The surface this nanobody covers is a patch of strands and loops on an SH3 domain-containing protein from Streptomyces. A run of mostly nonpolar side chains crosses it, with acidic residues and exposed backbone close by. Every structure and binding verdict here comes from computation, with no experiment behind it.

The target: MSAEQQEIATFRAGPIWRDANVRTGPSLDSPVIELLLPDDGADYRAEVWTVGEEVVEGVIVSDIWLRLSAGGWCSAVNFDQETMARIPREAELPPGETGRVDR

The starting nanobody: DVQLVESGGGLVQAGGSLGLSCAASGTNSSNNVMGWYRQAPGKQREMVATSVDGYPDRYADSAKGRFTISRDNAKNTVYLQMNSLKPEDTAVYYCNYIDNGSSKDPGHYWGQGTQVTVSS

In silico complex, binder last:
């Protein structure tokens, strides 16, 4: 079972409600590397969250970014409210650190 | 303004192969992402493969092991080699271009699509 040591615990992120940019970092200044499209019933997996650049999208405002298991960072504003509620934002993260979500 | 021209679509027997290409013009950005998406009748458009310099190519699970994305940066062109085609691969295939240019609001551009039909 030698390959199992690399598995990273993930949590469900999604569905997304709009086309979502996946970026190299948790900032709107970070280059986009992929466009995710909404897909009914499709969930993504995220490894960690972090505090990054605040994104304002209409009435939705968040400084939370998710690192997707497939690679790259996506602003939490693109995800549903259940996903947002899983993030323990009140937990303090040191600047530049990442958080995990309990199973 | 970015313009994308897909080519290479057509009718092919199951088990066969087909190569798609998409040439981008009207852009001077060196920081871009190119990819292939597809839409079968009655279904939502889905990602097939994406490519950006400096990052691993990405594939939908349905494409892994059968399809290969590649780029020719000198021609500003992306390719999709499709092998072991199945009737389920029947769709309009769209080229996508993302311009990471000079703004926080990256440009997203789509081609007109090319039909791929896989017969049994």
């Amino acid at each position: 079972m030698s390959a199992e040591q690399q598995e990273i615990a993930t949590f469900r992120a999604g569905p997304i409600w709009r086309d979502a940019n996946v970026r190299t970092g948790p900032s709107l200044d970070s280059p986009v590397i992929e466009l995710l499209l909404p897909d009914d019933g499709a969930d993504y997996r995220a490894e960690v969250w972090t505090v990054g650049e605040e994104v304002v999208e209409g009435v939705i405002v968040s400084d939370i970014w998710l690192r997707l298991s497939a690679g790259g960072w996506c602003s939490a504003v693109n995800f549903d409210q259940e996903t947002m509620a899983r993030i323990p934002r009140e937990a303090e993260l040191p600047p530049g650190e990442t958080g995990r979500v309990d199973r | 303004d970015v313009q994308l021209v897909e080519s290479g679509g057509g009718l092919v027997q199951a088990g066969g192969s087909l190569g798609l290409s998409c040439a981008a013009s009207g852009t001077n950005s060196s920081n871009n992402v190119m990819g292939w998406y597809r839409q079968a009748p009655g279904k939502q458009r889905e990602m097939v493969a994406t490519s950006v310099d400096g990052y691993p190519d990405r594939y939908a699970d349905s494409a892994k092991g059968r399809f290969t994305i590649s780029r020719d940066n000198a021609k500003n062109t992306v390719y999709l080699q499709m092998n072991s085609l199945k009737p389920e691969d029947t769709a309009v295939y769209y080229c996508n271009y993302i311009d990471n240019g000079s703004s926080k609001d990256p440009g997203h551009y789509w081609g007109q699509g090319t039909q791929v039909t896989v017969s049994s």

Numbering runs sequentially along each chain, without an antibody scheme. At the start, the binder's CDR3 loop lies over the target's P31 and V32 and extends to L28, D29 and E53. CDR1 and CDR2 meet the target's I33, CDR2 also reaches E34, and the framework touches L35 and L37. Each candidate makes a few swaps in the best binder so far, called the reference, and is compared with it.

Here's what V33I, I98K and N100F do to this binder: they sharply lower its predicted affinity. The original residues cover the target's stretch from P31 to E34, and the candidate has no reliable bound structure. Lysine brings charge to a packing position, while phenylalanine cannot make asparagine's side-chain hydrogen bonds, so either could contribute.

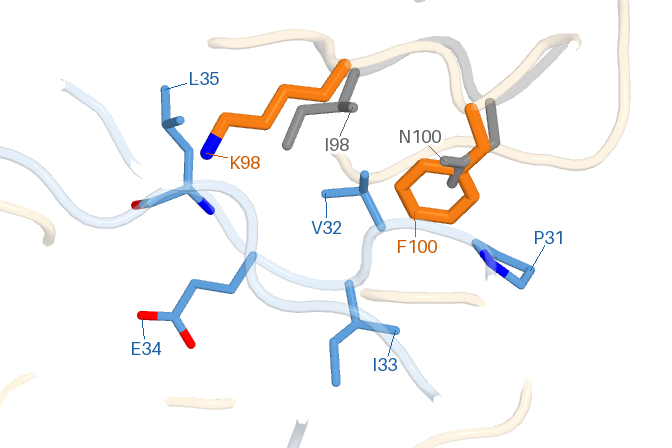
N100F and I98K laid onto the reference pose near target P31 to L35, with old side chains gray, new ones orange and target residues blue. Each close-up shows one of several predicted models, with close polar atoms joined by dashes; a bond that most other predictions lack is treated as absent in the text.

The modelled interface after N31W, V52Y and P106G is far less stable. In the reference, binder V52 rests on target I33, binder P106 rests on target V32, and binder N31 has no lasting partner. No convincing arrangement emerges for the candidate. Glycine may loosen a loop that proline holds stiff, though the other swaps could matter too.

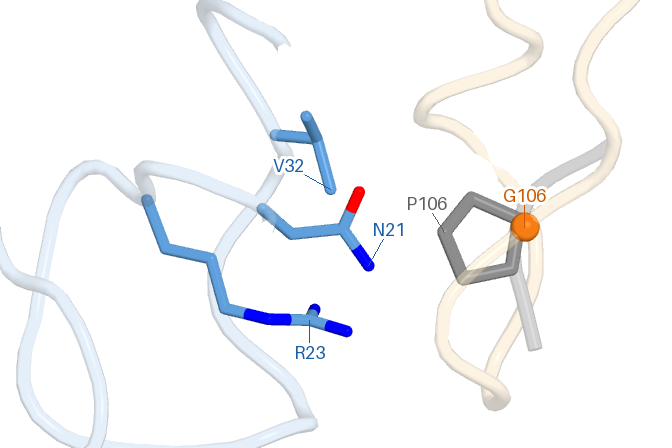
P106G laid onto the reference pose, with target N21, R23 and V32.

With V52Y and P106T, the binder is predicted to associate about as readily as the reference. Tyrosine keeps the contact with target I33 and adds P31, while threonine still sits against V32. Elsewhere, binder Q44 loses its hydrogen bond to the backbone of target D40. The reference stays, but this result suggests that V52Y alone does not explain the previous drop.

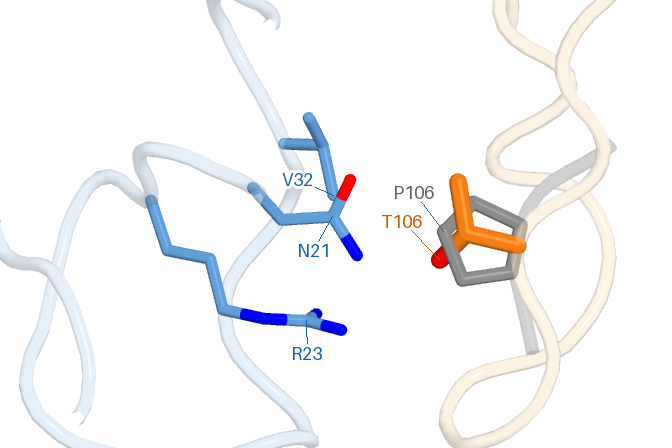
P106T beside target N21, R23 and V32.

N31V, I98N and K104Q cut predicted affinity steeply. Binder I98 normally lies against target V32 and E34, and binder K104 forms salt bridges with D29 and E53. The candidate's placement is uncertain, but making a nonpolar contact polar and removing a complementary charge are both plausible costs.

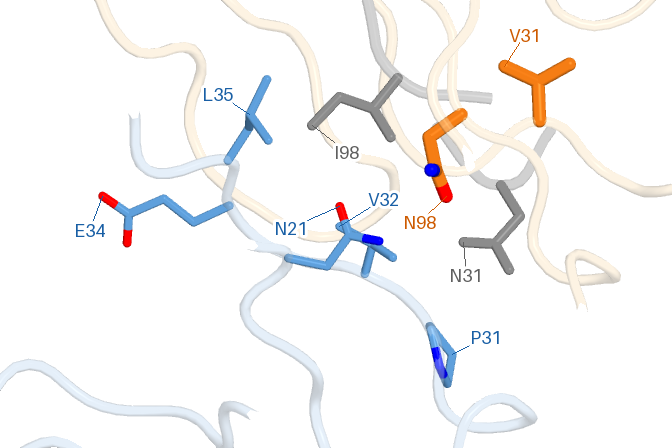
I98N and N31V, with target N21, P31, V32, E34 and L35.

After N31K and N100L, the computed interface is much less stable, with no dependable binding geometry. Leucine resembles asparagine in size, but its side chain cannot stand in for the hydrogen bond from binder N100 to the backbone of target V32. The new lysine could also be responsible.

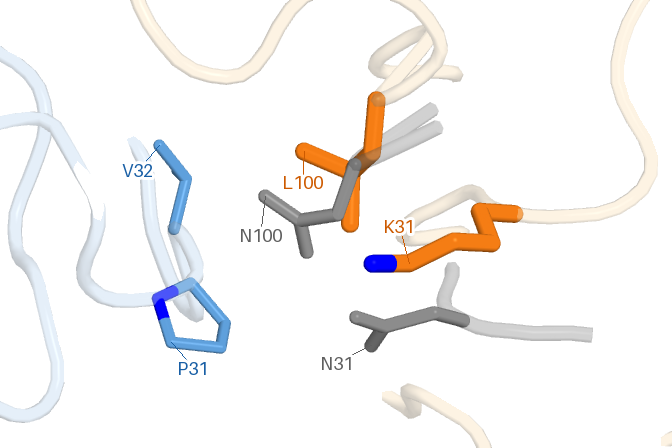
N100L and N31K near target P31 and V32.

The binder carrying R58Y and P106V is expected to associate far less readily. In the reference, binder R58 pairs with target E34 and hydrogen bonds to the backbone of A70. The candidate cannot be placed with confidence. Tyrosine lacks the charge for that salt bridge, which may matter, although P106V is not tested alone.

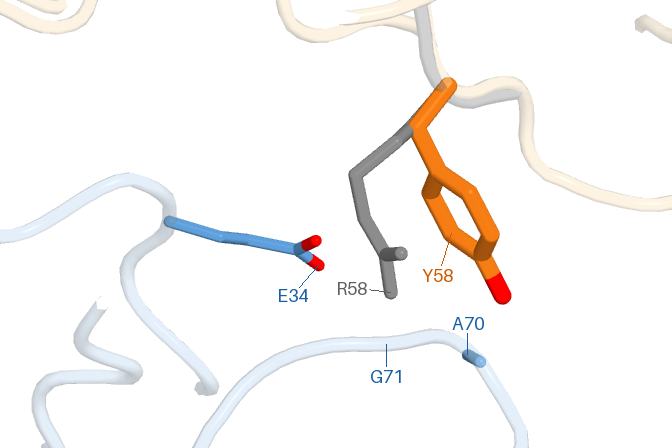
R58Y laid onto the reference pose, with target E34, A70 and G71.

Here's what V33K, Y55F and P106V do: predicted affinity falls a long way. The replaced residues touch target I33, T24 and V32 respectively, and the new contacts are unresolved. A charged lysine seems a poor neighbour for the target's isoleucine, but P106V appears in this drop and the previous one.

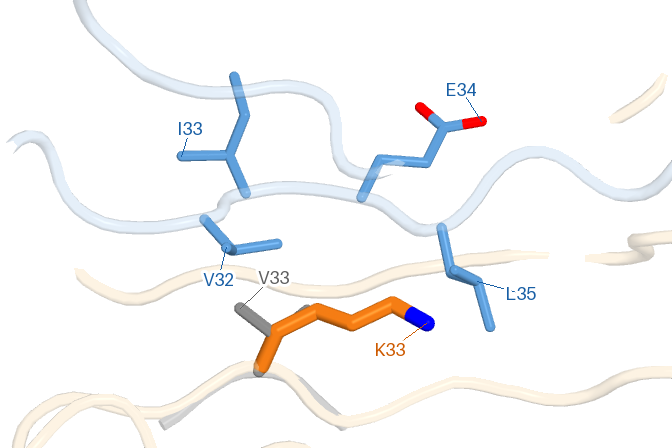
V33K laid onto the reference pose, with target V32 to L35.

The interface after R58L and N100I is predicted to be far less stable, and no clear complex forms in the model. Both swaps put plain hydrocarbon where the reference makes polar contacts, with target E34 and the backbones of A70 and V32. Leaving those groups without partners may be costly.

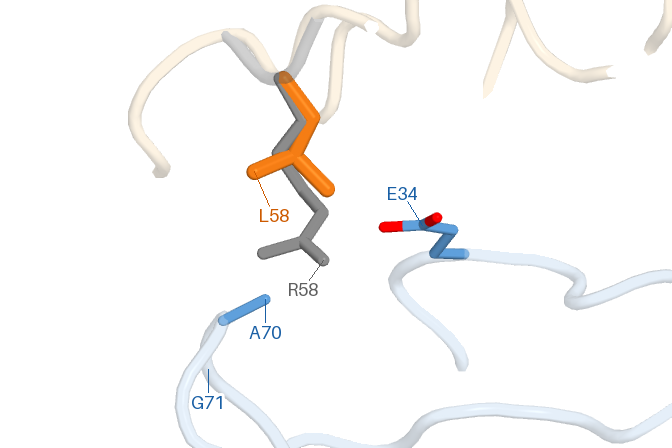
R58L laid onto the reference pose, with target E34, A70 and G71.

With S103P and K104R, the binder is predicted to associate more readily. Serine has no steady partner, whereas proline lies against target D29 and hydrogen bonds through its backbone to R23. Arginine keeps the salt bridges to D29 and E53, and its backbone now bonds to that of target L28. Proline may hold the loop in a useful shape while arginine spreads its charge across the acidic pair. Both swaps carry forward into the new reference.

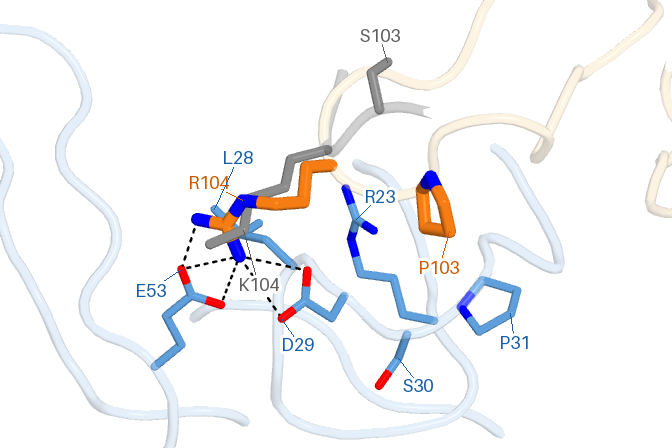
K104R and S103P, with target R23, L28, D29 and E53.

Y55V, R58K and R104Y lower predicted affinity sharply. The binder shifts, and valine grazes target I33 where the old tyrosine grazed T24. Lysine keeps the salt bridge to E34 but loses A70. Binder Y104 only brushes target R23, giving up L28, D29 and E53. Contacts gained elsewhere, including a salt bridge from binder D105 to target R18, apparently cannot compensate.

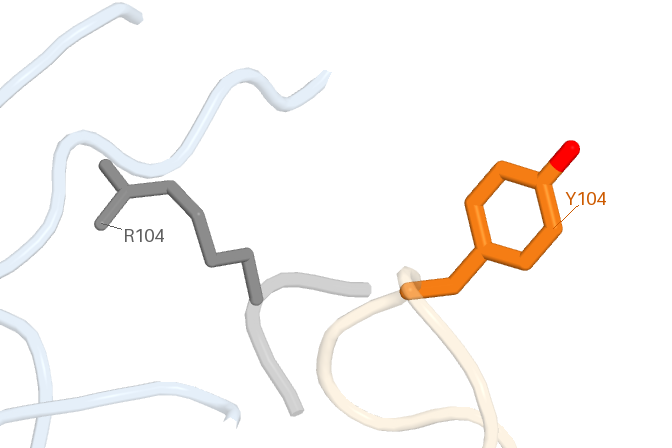
R104Y, with the old binder laid onto the new pose and no target residue close enough to draw.

The modelled interface after V52A, I98M and N100G is much less stable. Alanine still meets target I33, and methionine adds L35 to its contacts with V32 and E34. Glycine, however, loses hold of target P31 and V32, including the hydrogen bond. That gap is the likeliest cost, though the swap is not isolated.

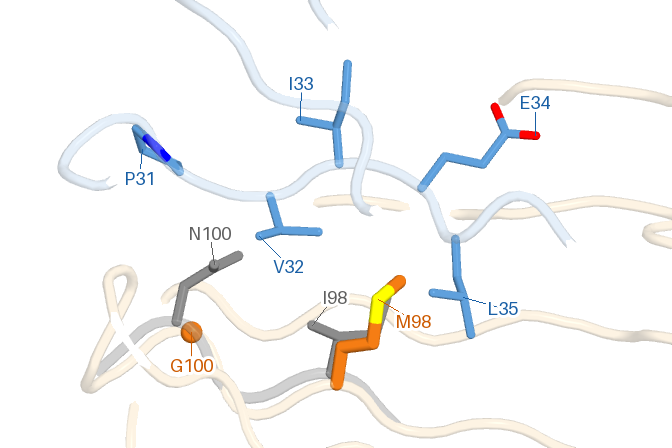
I98M and N100G along target P31 to L35.

With P103T and P106T, the binder is expected to associate far less readily. Binder T103 merely skims target L28, losing R23 and D29, while binder T106 trades packing on V32 for a backbone hydrogen bond to N21. The binder moves, and its R104 leaves target L28. P106T was tolerated earlier alongside V52Y, so suspicion falls on P103T or on losing both prolines together.

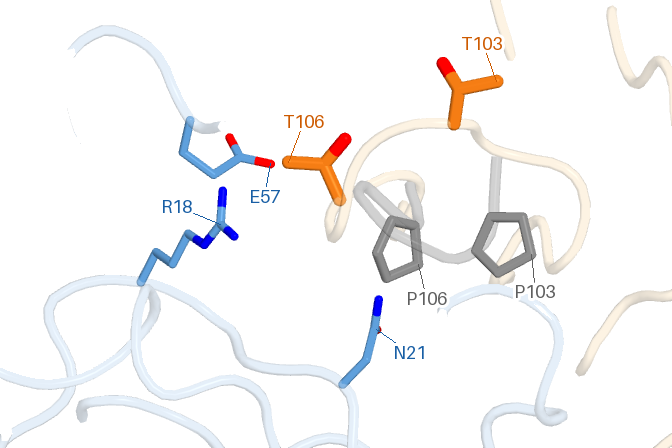
P103T and P106T, with the old binder laid onto the new pose near target R18, N21 and E57.

Here's what P103W, R104K and H108L do to the reference: they greatly reduce predicted affinity and leave the binding mode undefined. Lysine at 104 made both salt bridges in the starting binder, so the other swaps look more suspect. Tryptophan replaces a compact proline, and leucine cannot reproduce the hydrogen bond from binder H108 to target N21.

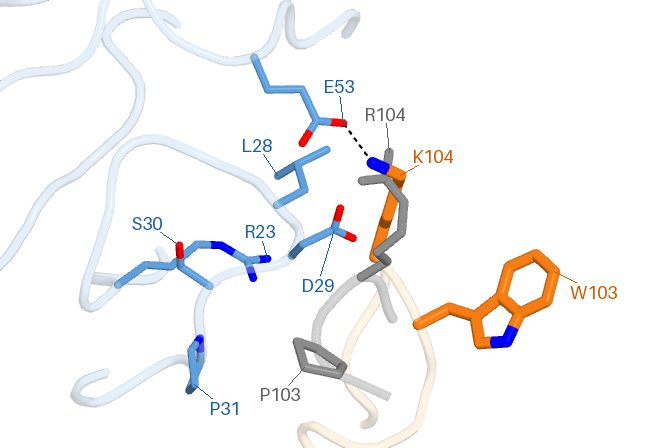
R104K and P103W, with target R23, L28, D29 and E53.

After I98V and R104L, the computed interface is far less stable, and the binder finds no trustworthy position. Valine only trims the side chain facing target V32 and E34. Leucine removes the charge facing D29 and E53, which seems the larger disruption.

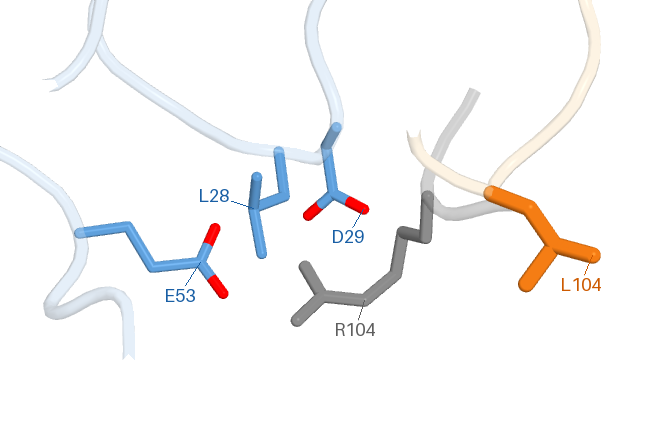
R104L laid onto the reference pose, with target L28, D29 and E53.

The candidate with N31L, R58H and R104S is predicted to associate much less readily. Its contacts cannot be read reliably. Binder N31 only grazes target P31 in the reference, but the arginines serve E34, D29 and E53. Short serine and mostly neutral histidine are probably poor substitutes opposite these acids.

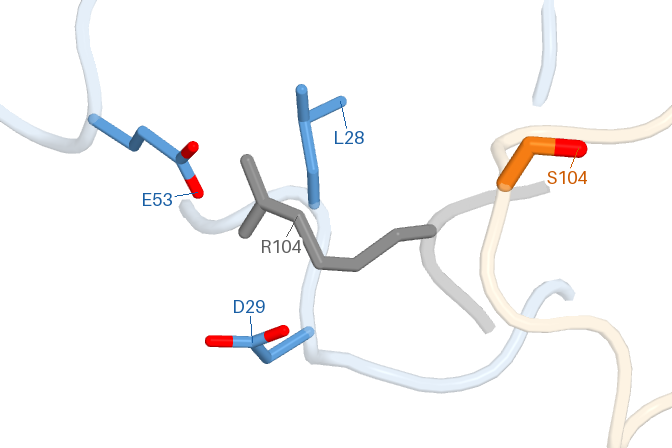
R104S laid onto the reference pose, with target L28, D29 and E53.

N31D, N100S and P103T lower predicted affinity. Aspartate loses the faint touch on target P31, and serine, seemingly too short, holds neither P31 nor V32. Threonine just brushes R23 and L28, without proline's hydrogen bond or its contact with D29. Binder R58 gains a bond to the backbone of target G71, but the reference stands.

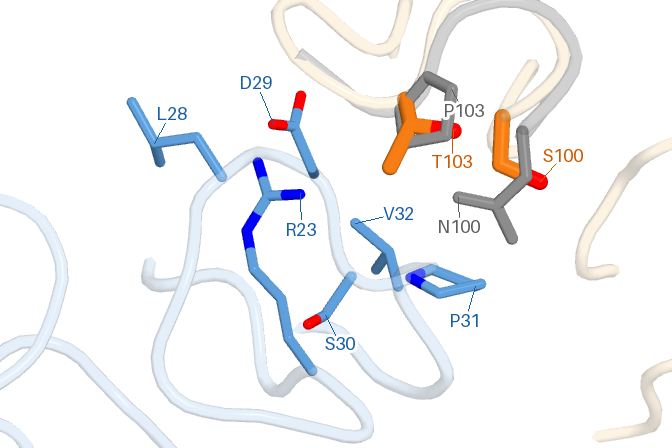
P103T and N100S, with target R23, L28, D29, P31 and V32.

The interface after N31F, N100F and P103R is modelled as far less stable. Much larger side chains replace residues facing target P31, V32, R23 and D29, and no credible complex results. Crowding is possible, as is repulsion between the new arginine and target R23, but there are no contacts to settle it.

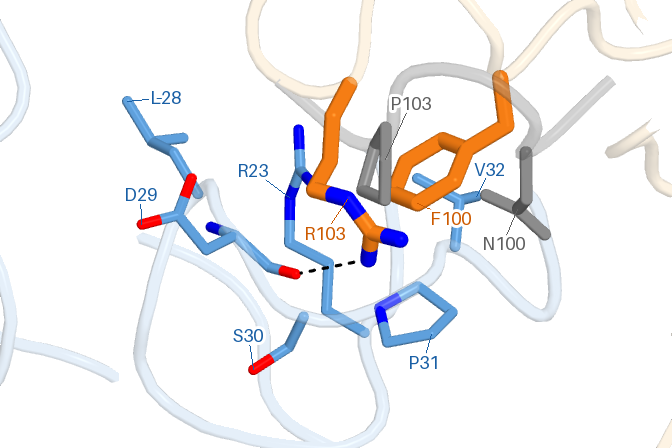
P103R and N100F, with target R23, L28, D29, P31 and V32.

With N28I, V52L and N100M, the binder is predicted to associate more readily. Binder position 28 has no steady contact before or after, and leucine lightly touches target P31, V32 and I33, where valine rested on I33. Methionine gives up the hydrogen bond to V32 but still covers P31 and V32, so that bond appears dispensable here. Its flexible, unbranched chain may fit better than leucine, isoleucine or phenylalanine, although none is tested alone.

Elsewhere, binder M47 gains target E34, binder Y55 gains P31, and binder T50 bonds to the backbone of I33. Binder P103 loses D29, and R104 loses its backbone bond to L28. All three swaps carry forward, sharing the credit.

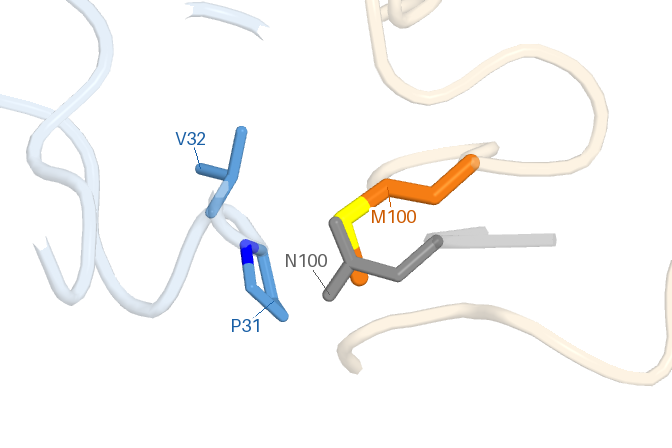
N100M beside target P31 and V32.

That candidate is the best overall, combining N28I, V52L, N100M, S103P and K104R. It is predicted to bind far better than the start, with moderate confidence in the modelled interface.

Its sequence: DVQLVESGGGLVQAGGSLGLSCAASGTISSNNVMGWYRQAPGKQREMVATSLDGYPDRYADSAKGRFTISRDNAKNTVYLQMNSLKPEDTAVYYCNYIDMGSPRDPGHYWGQGTQVTVSS

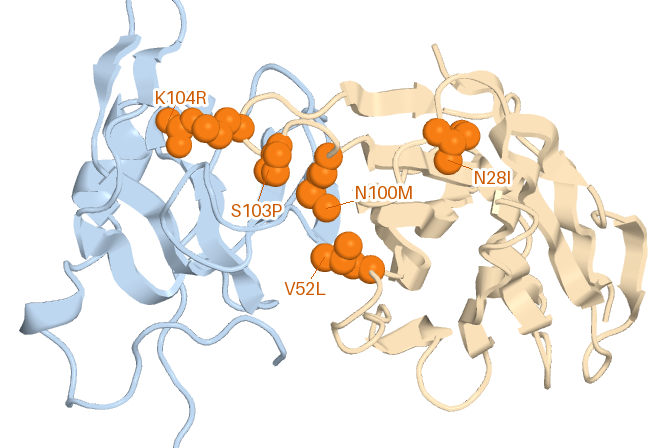
The whole final complex, with the target pale blue, the binder pale orange and side chains that differ from the start as orange spheres.

For this target, the predictions favor nonpolar cover over its P31, V32, I33 and L35, supplied by binder V33, I98, M100 and P106. They favor long, positive side chains at binder 58 and 104, facing target E34 and the D29 and E53 pair, with arginine at both in the best design. Proline suits binder 103, whose backbone meets target R23. Binder H108 and W110 add hydrogen bonds to target N21 and D19, while the framework covers L37. Position 52 appears more forgiving.

The choices to avoid, on these predictions, are neutral residues at 58 or 104, charge at 33 or 98, replacing the proline at 103, and tiny, branched nonpolar or aromatic side chains at 100. Because the swaps always come in groups, each of these preferences remains an inference.